Engineer: The target is the ligand-binding protein SH3 from Affinibrenneria salicis: MPKAAHAVQEGDGTLQYVVVKSHRSEYPEPVIPNKGEPVSIGEKYQGPEGWEGWYFCTAPGQASGWGPEQVIERFDDATGRAREDYSARELDVDEGDILTAATTLNGWVWCSRPCRSEAGWVPLANLSPLRE

The starting antibody Fv, numbered sequentially along each chain, is: VH: EVQLQQSGPELVQPGASVKISCKTSGYTFTYGAIHWVKQSHGKSLEWIGGIFIAFDFTSYKQSFKDKATLTVDKSSSTAYMELNSLTSEDSAVYYCATQGFRYWGQGTLVTVSA VL: DILLTQSPAILSVSPGERVSFSCRASQSVHRALHWFQQRINGSPRLLIEYASKLESGIPSRFSGSGSGTDFTLTINSVESEDIADYYCQQSLKEPFTFGSGTKLEIK

The two are predicted to dock like this:
């Protein structure tokens, strides 16, 4: 199974986006489970944006956050395991920012700033592909 | 159905230890987690800690790290909490819960004689 | 630790009245706020999970609303079996915490 947030693909701006709508994280303490760690599985995201496949997860000793179903190995209704290293960190961005994309999951894109190590999830709807 | 059956009331002297059991049925014990909660008379509920059984991984509220020890016996689908060095402040009803806090045991009254 | 403040401490109402219980979190818990009923000599009973999701088997007169820091549990028409203590609880992060409770009395 490919790693959703763990394997940010290396590349010199293979796919770039411009931010067309600002985004601010509501989760100052993102959940960051390591592969094989237990997670508590909460509610499925149900919002007007139509983001499917996100579950509210808690890792022991950490604050809760949204995890994609691709990363969660479910044992039962409430408990599972992280299939791979994952970070729920969201990237704070302003309109006009240029980002390098790595992975798209469930309506969100794992982005990094060019020439910087800062990375995180941004809603796909807040992004427009750069030409060229 | 999911059921949690706790051991009966305990009357103990200060300085002693007590071990409370929580026998489960109606779900796969090893897949889940067991949480323990304290309720002193006239007070709210206080989370003590929890154990993720398949992982043998335990989290405690800091104030209970030296007071409580959470264990399980997988073969009997039973969780345990041991409280040590009891004082009158440990007199309370103690609950186990699973599937988060969806299913609860009936509670175990611990009374520490003054 | 996330503090949950419940108000009022006691609600006294007549049968059939609408009542609301307040829970305020010291920081955002998003929707990770749950409501429990505890009758005298009883165990806590889950009523509402994730702010507004009614637990299976709970009467439809119970409902929940809110997100972030301010949450409300509502009983549309109080019945005598609703005499109990009511607690909110957050599951955003450890240590998980409960509110101080609101006692519902019937006059």
């Amino acid at each position: 199974m490919p790693k959703a947030a763990h394997a940010v693909q290396e590349g010199d701006g293979t796919l770039q986006y411009v931010v067309v709508k600002s985004h601010r994280s509501e989760y100052p303490e993102p959940v960051i489970p390591n592969k094989g760690e237990p997670v508590s599985i909460g509610e499925k995201y149900q919002g007007p944006e139509g983001w499917e496949g996100w579950y509210f997860c808690t890792a022991p000793g950490q604050a809760s956050g949204w995890g994609p179903e691709q990363v969660i190995e479910r044992f039962d209704d409430a408990t599972g395991r992280a299939r791979e290293d994952y970070s729920a960190r969201e990237l704070d961005v302003d309109e006009g920012d240029i980002l390098t994309a790595a992975t798209t999951l469930n309506g969100w894109v794992w982005c990094s700033r060019p020439c910087r190590s800062e990375a995180g999830w941004v809603p796909l709807a807040n992004l427009s592909p750069l030409r060229e | 159905e999911v059921q949690l059956q706790q051991s009966g009331p305990e009357l103990v002297q200060p300085g002693a230890s007590v071990k409370i059991s929580c026998k489960t049925s109606g779900y796969t014990f090893t897949y889940g987690a067991i949480h323990w909660v304290k309720q002193s008379h006239g007070k709210s509920l206080e989370w003590i800690g929890g154990i993720f059984i398949a992982f043998d991984f335990t989290s405690y509220k800091q104030s209970f790290k030296d007071k409580a020890t959470l264990t399980v016996d997988k073969s009997s689908s039973t969780a345990y909490m041991e409280l040590n060095s009891l004082t009158s402040e440990d007199s309370a009803v103690y609950y186990c819960a699973t599937q988060g806090f969806r299913y609860w045991g009936q509670g175990t009254l611990v009374t520490v004689s003054a | 630790d996330i503090l949950l403040t419940q108000s009022p401490a006691i609600l006294s109402v007549s049968p059939g009245e609408r009542v609301s219980f307040s829970c305020r979190a010291s920081q955002s818990v998003h929707r990770a706020l749950h409501w429990f009923q505890q009758r005298i000599n009883g165990s806590p009973r889950l009523l509402i999970e994730y702010a507004s999701k009614l637990e299976s088997g709970i009467p439809s007169r119970f409902s929940g609303s809110g997100s972030g820091t301010d949450f409300t549990l509502t009983i549309n028409s109080v019945e005598s079996e609703d005499i109990a203590d009511y607690y909110c609880q957050q599951s955003l992060k450890e240590p998980f915490t409960f509110g101080s409770g609101t006692k519902l009395e019937i006059k």

Analyst: Every structure and binding outcome here is computed, and none is measured.

Engineer: How would VL Y50H change engagement with the target?

Analyst: It is predicted to weaken engagement. Like tyrosine, histidine at this CDR-L2 position rests against target G42 and E43. It adds a hydrogen bond to the E43 backbone, but VL H30 loses its bond to the backbone of target E26. That loss or the smaller ring may outweigh the gain.

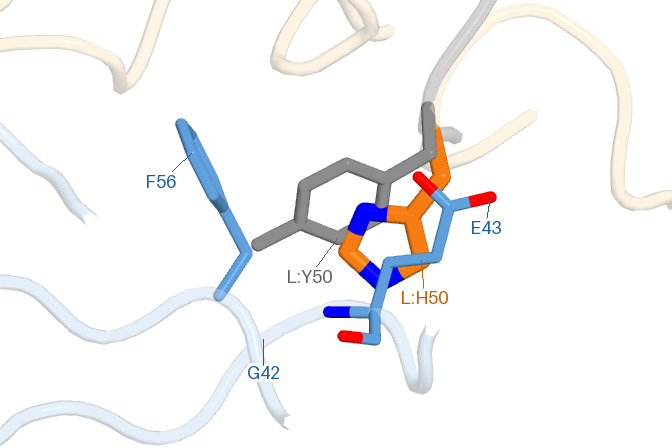
VL Y50H beside target G42, E43 and F56, with the old side chain gray, the new one orange and target residues blue. Each close-up shows one of several predicted models, with close polar atoms joined by dashes; the text follows the consensus of the predictions, so the two can differ.

Engineer: Where does VL Y50W stand relative to the working design?

Analyst: About level in predicted binding. Tryptophan keeps the contacts with target G42 and E43 and reaches F56, to no evident benefit. The starting sequence remains the working design.

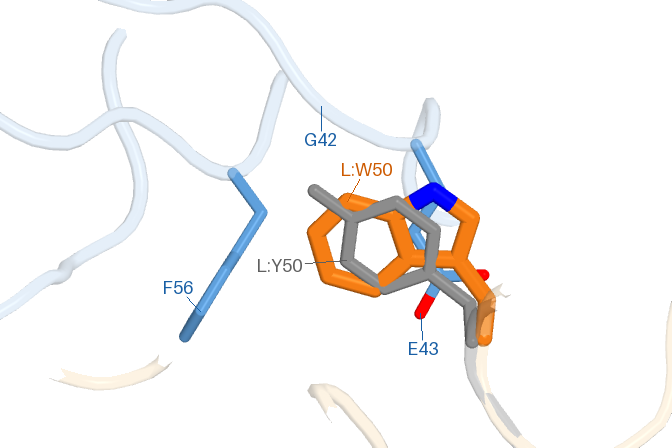
VL Y50W beside target G42, E43 and F56.

Engineer: Could VL K53M weaken the interaction?

Analyst: Unlikely; it is expected to stay similar. This CDR-L2 lysine has no stable target contact at this stage, and methionine only grazes target E43, so little seems to change. Lysine stays.

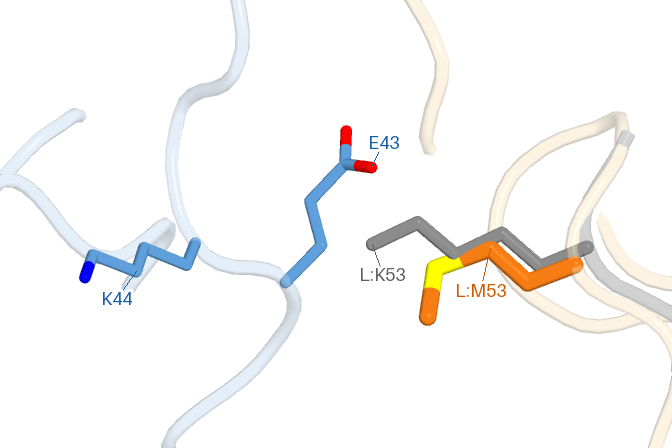
VL K53M near target E43 and K44.

Engineer: What does VL H30D do to the strength of the complex?

Analyst: It greatly weakens the modelled complex. The CDR-L1 histidine lies against target E26 and Y27 and hydrogen-bonds to the E26 backbone. Aspartate bonds to target Y27 and touches F56 but gives up E26, whose negative charge may repel it.

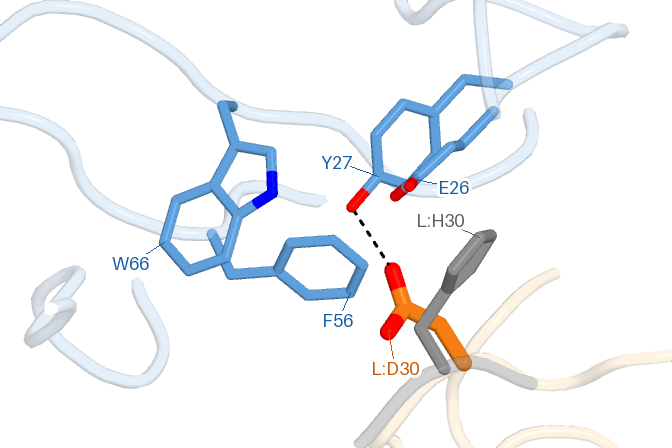
VL H30D among target E26, Y27, F56 and W66.

Engineer: How would VL R31F change engagement?

Analyst: Predicted engagement falls sharply. The CDR-L1 arginine forms a salt bridge with target E43. Phenylalanine still touches E43 and reaches target F56 and W66, but these aromatic contacts apparently cannot replace the charge pair.

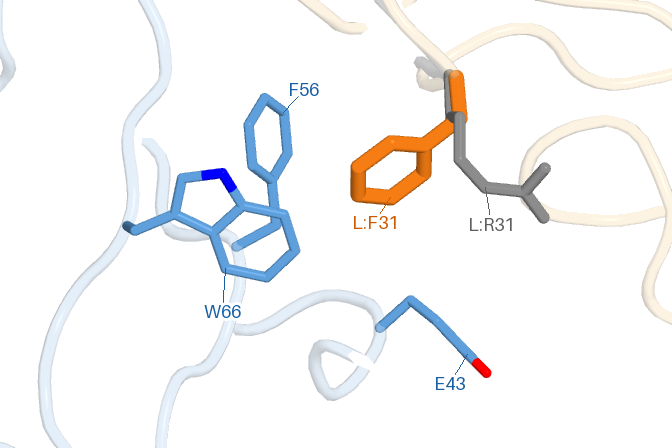
VL R31F beside target E43, F56 and W66.

Engineer: Where does the VH F55M variant stand?

Analyst: Ahead in predicted binding, so it becomes the working design. In CDR-H2, methionine meets target P38, F75 and R81, just as phenylalanine does, while the VL S91 backbone gains a hydrogen bond to target T58. The flexible side chain may let the interface settle more comfortably.

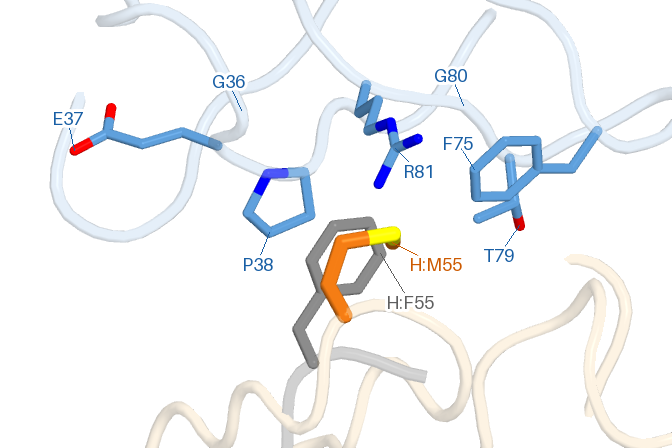
VH F55M with the target patch around P38, F75 and R81.

Engineer: Could VH G32D weaken the interaction?

Analyst: Yes, the prediction is much weaker binding. This CDR-H1 glycine just brushes target D76 and T79. The variant has no reliable bound arrangement, so its contacts are unknown, but aspartate could crowd the site and repel target D76.

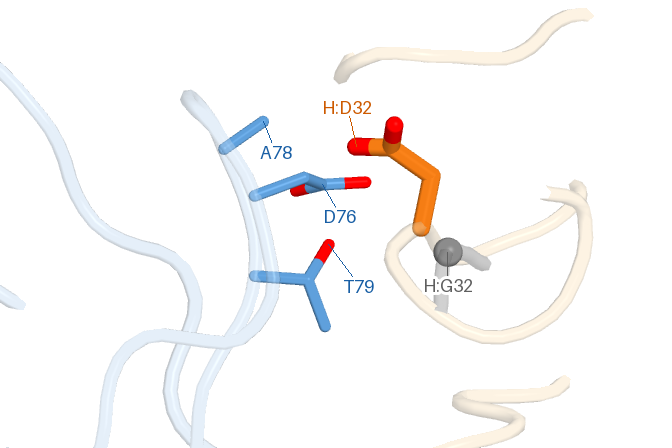
VH G32D, overlaid on the earlier design's pose, near target D76, A78 and T79.

Engineer: What does VH F52L do to the complex?

Analyst: It is predicted to weaken it severely. The CDR-H2 phenylalanine sits against target P38, P60 and T79, and with leucine the binder cannot be placed with confidence. Aromatic faces often fit well against proline rings, which a smaller, branched side chain may fail to mimic.

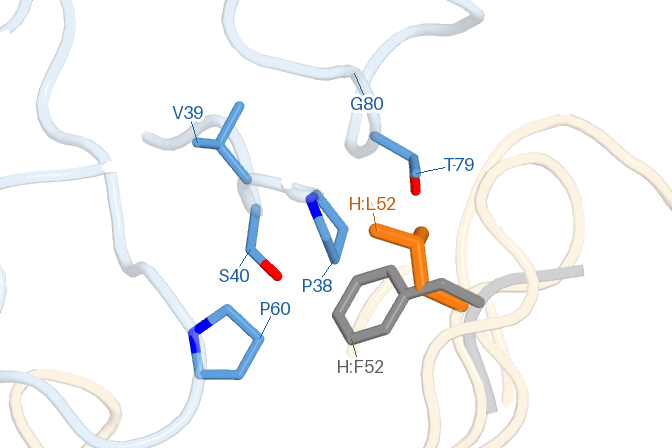
VH F52L, overlaid on the earlier design's pose, near target P38, P60 and T79.

Engineer: How would VH Q99R change engagement?

Analyst: It strengthens predicted engagement and joins VH F55M in the working design. In CDR-H3, glutamine's hydrogen bond to target D76 gives way to a salt bridge with D77. A long, positive side chain plausibly suits these adjacent aspartates.

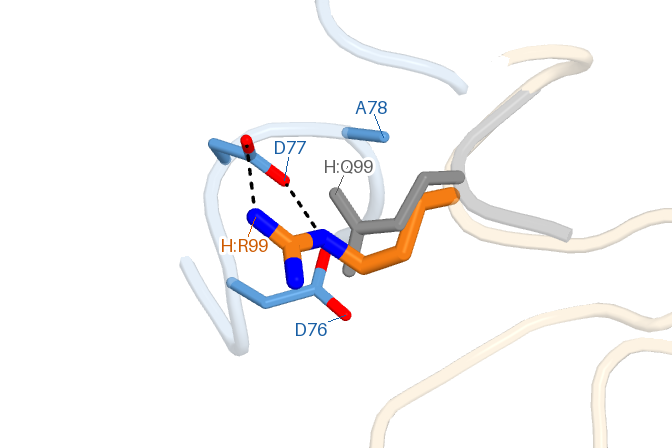
VH Q99R beside target D76, D77 and A78.

Engineer: Where does VL R31D stand against that design?

Analyst: Far behind in computed binding. Arginine pairs with target E43, whereas the aspartate variant yields no dependable pose. Repulsion may contribute, but since neutral phenylalanine also does badly, losing the positive partner is the likelier common cause.

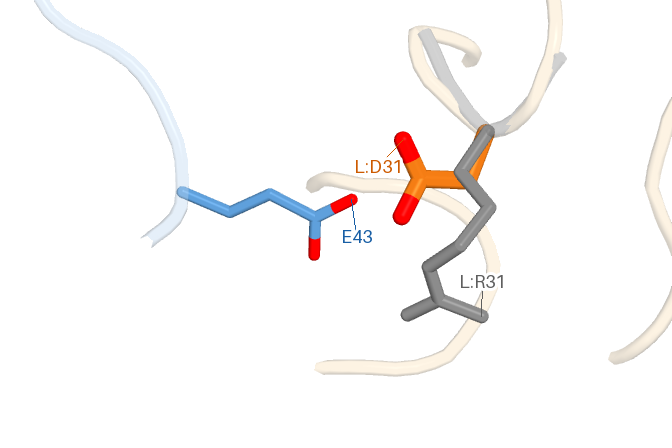
VL R31D, overlaid on the earlier design's pose, near target E43.

Engineer: Could VH F52M weaken the interaction?

Analyst: Yes, a large loss is predicted. Methionine keeps target P38 and T79 but trades P60 for V39. VL E94 also loses its contact with target P60 and its bond to the G61 backbone, and VL S91 its bond to target T58. The ring may therefore help seat CDR-L3 as well.

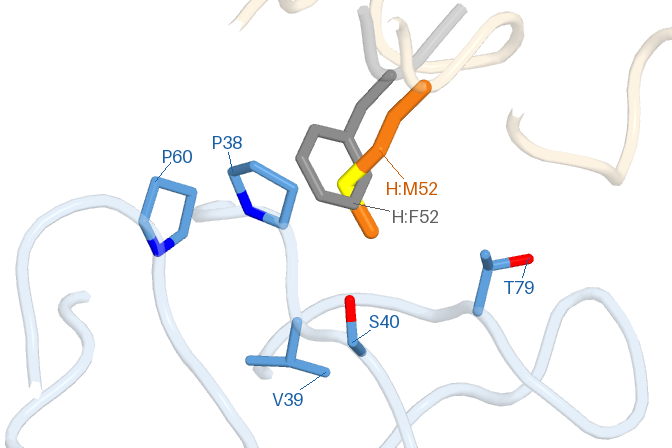
VH F52M among target P38, V39, P60 and T79.

Engineer: What does VH M55Q do to the strength of the complex?

Analyst: It lowers the computed strength. Glutamine keeps target P38 and hydrogen-bonds to the G80 backbone, but lacks methionine's contacts with F75 and R81. Nonpolar packing seems worth more here, so methionine stays.

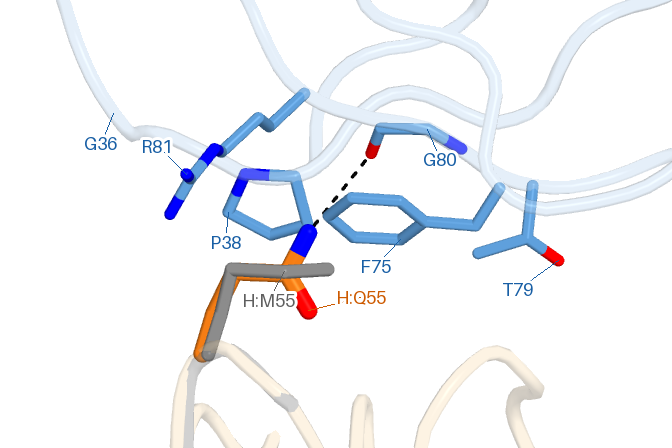
VH M55Q among target P38, F75, G80 and R81.

Engineer: How would VH R102I change engagement?

Analyst: It is expected to weaken engagement. This CDR-H3 arginine only skims target D77 and A78, and isoleucine makes no lasting contact. VL K53, which by now forms a salt bridge with target E43, loses it too. Positive charge near target D77 may help even without close contact.

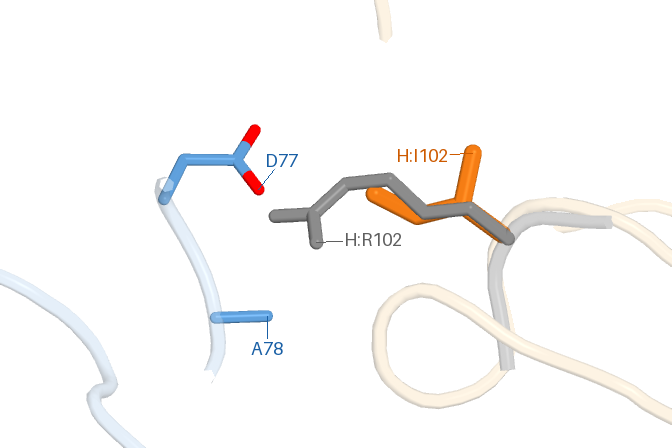
VH R102I near target D77 and A78.

Engineer: Where does the VL Y50F variant stand?

Analyst: Roughly level with the working design in predicted binding. Phenylalanine retains target G42 and E43 and adds F56, suggesting that tyrosine's hydroxyl matters little. The replacement is not carried forward.

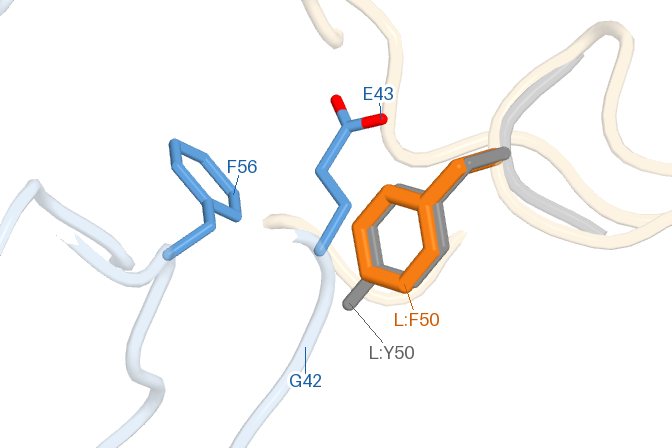
VL Y50F beside target G42, E43 and F56.

Engineer: Could VL L92F weaken the interaction?

Analyst: Unlikely; it is predicted to strengthen it, and it enters the working design. This CDR-L3 position keeps its contact with target F56 and its backbone hydrogen bonds to S64, while the ring adds packing against A63 and S64. VL H30 also gains contact with target F56. The larger side chain probably fills this area better.

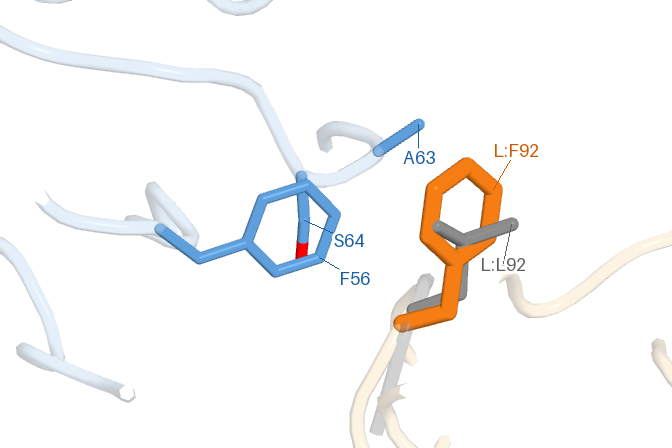
VL L92F beside target F56, A63 and S64.

Engineer: What does VH F52T do to the complex?

Analyst: It weakens the predicted complex greatly. Phenylalanine now rests on target P38 and T79, while the threonine variant has no trustworthy placement. A small, polar side chain presumably cannot cover the same surface.

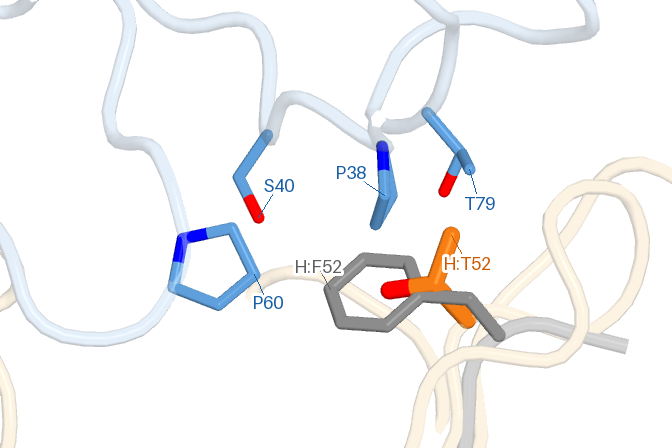
VH F52T, overlaid on the earlier design's pose, near target P38, S40, P60 and T79.

Engineer: Which design is best overall?

Analyst: The one carrying VH F55M/Q99R and VL L92F. Its interface is modelled with confidence, and its predicted binding is far better than that of the start: VH: EVQLQQSGPELVQPGASVKISCKTSGYTFTYGAIHWVKQSHGKSLEWIGGIFIAMDFTSYKQSFKDKATLTVDKSSSTAYMELNSLTSEDSAVYYCATRGFRYWGQGTLVTVSA VL: DILLTQSPAILSVSPGERVSFSCRASQSVHRALHWFQQRINGSPRLLIEYASKLESGIPSRFSGSGSGTDFTLTINSVESEDIADYYCQQSFKEPFTFGSGTKLEIK

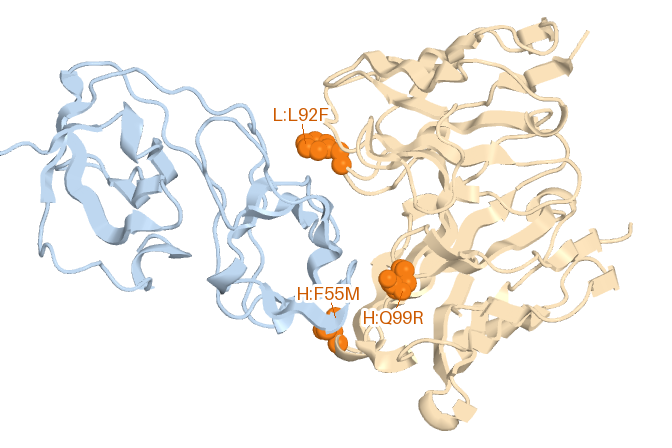
The whole final complex, with the target pale blue, the binder pale orange, and VH F55M/Q99R and VL L92F as orange spheres.

Engineer: What does this target want from a binder?

Analyst: The predictions favor positive side chains facing its acidic residues. In the final model, VL R31 and K53 pair with target E43, and VH R99 and R102 with target D77, although VL K53 is replaceable in the starting design. VL K93 pairs with target E29, but no variant tests it.

They also favor nonpolar packing matched to each site: phenylalanine at VH 52 against target P38 and T79, methionine at VH 55 against target P38, F75 and R81, and phenylalanine at VL 92 against target F56, A63 and S64. VL 50 accepts tyrosine, phenylalanine or tryptophan about equally, and histidine less well.

They disfavor aspartate near the target's acids, at VL 30, VL 31 or VH 32, and the removal of arginine at VL 31 or VH 102. They also argue against glutamine at VH 55, and strongly against giving up the VH F52 ring.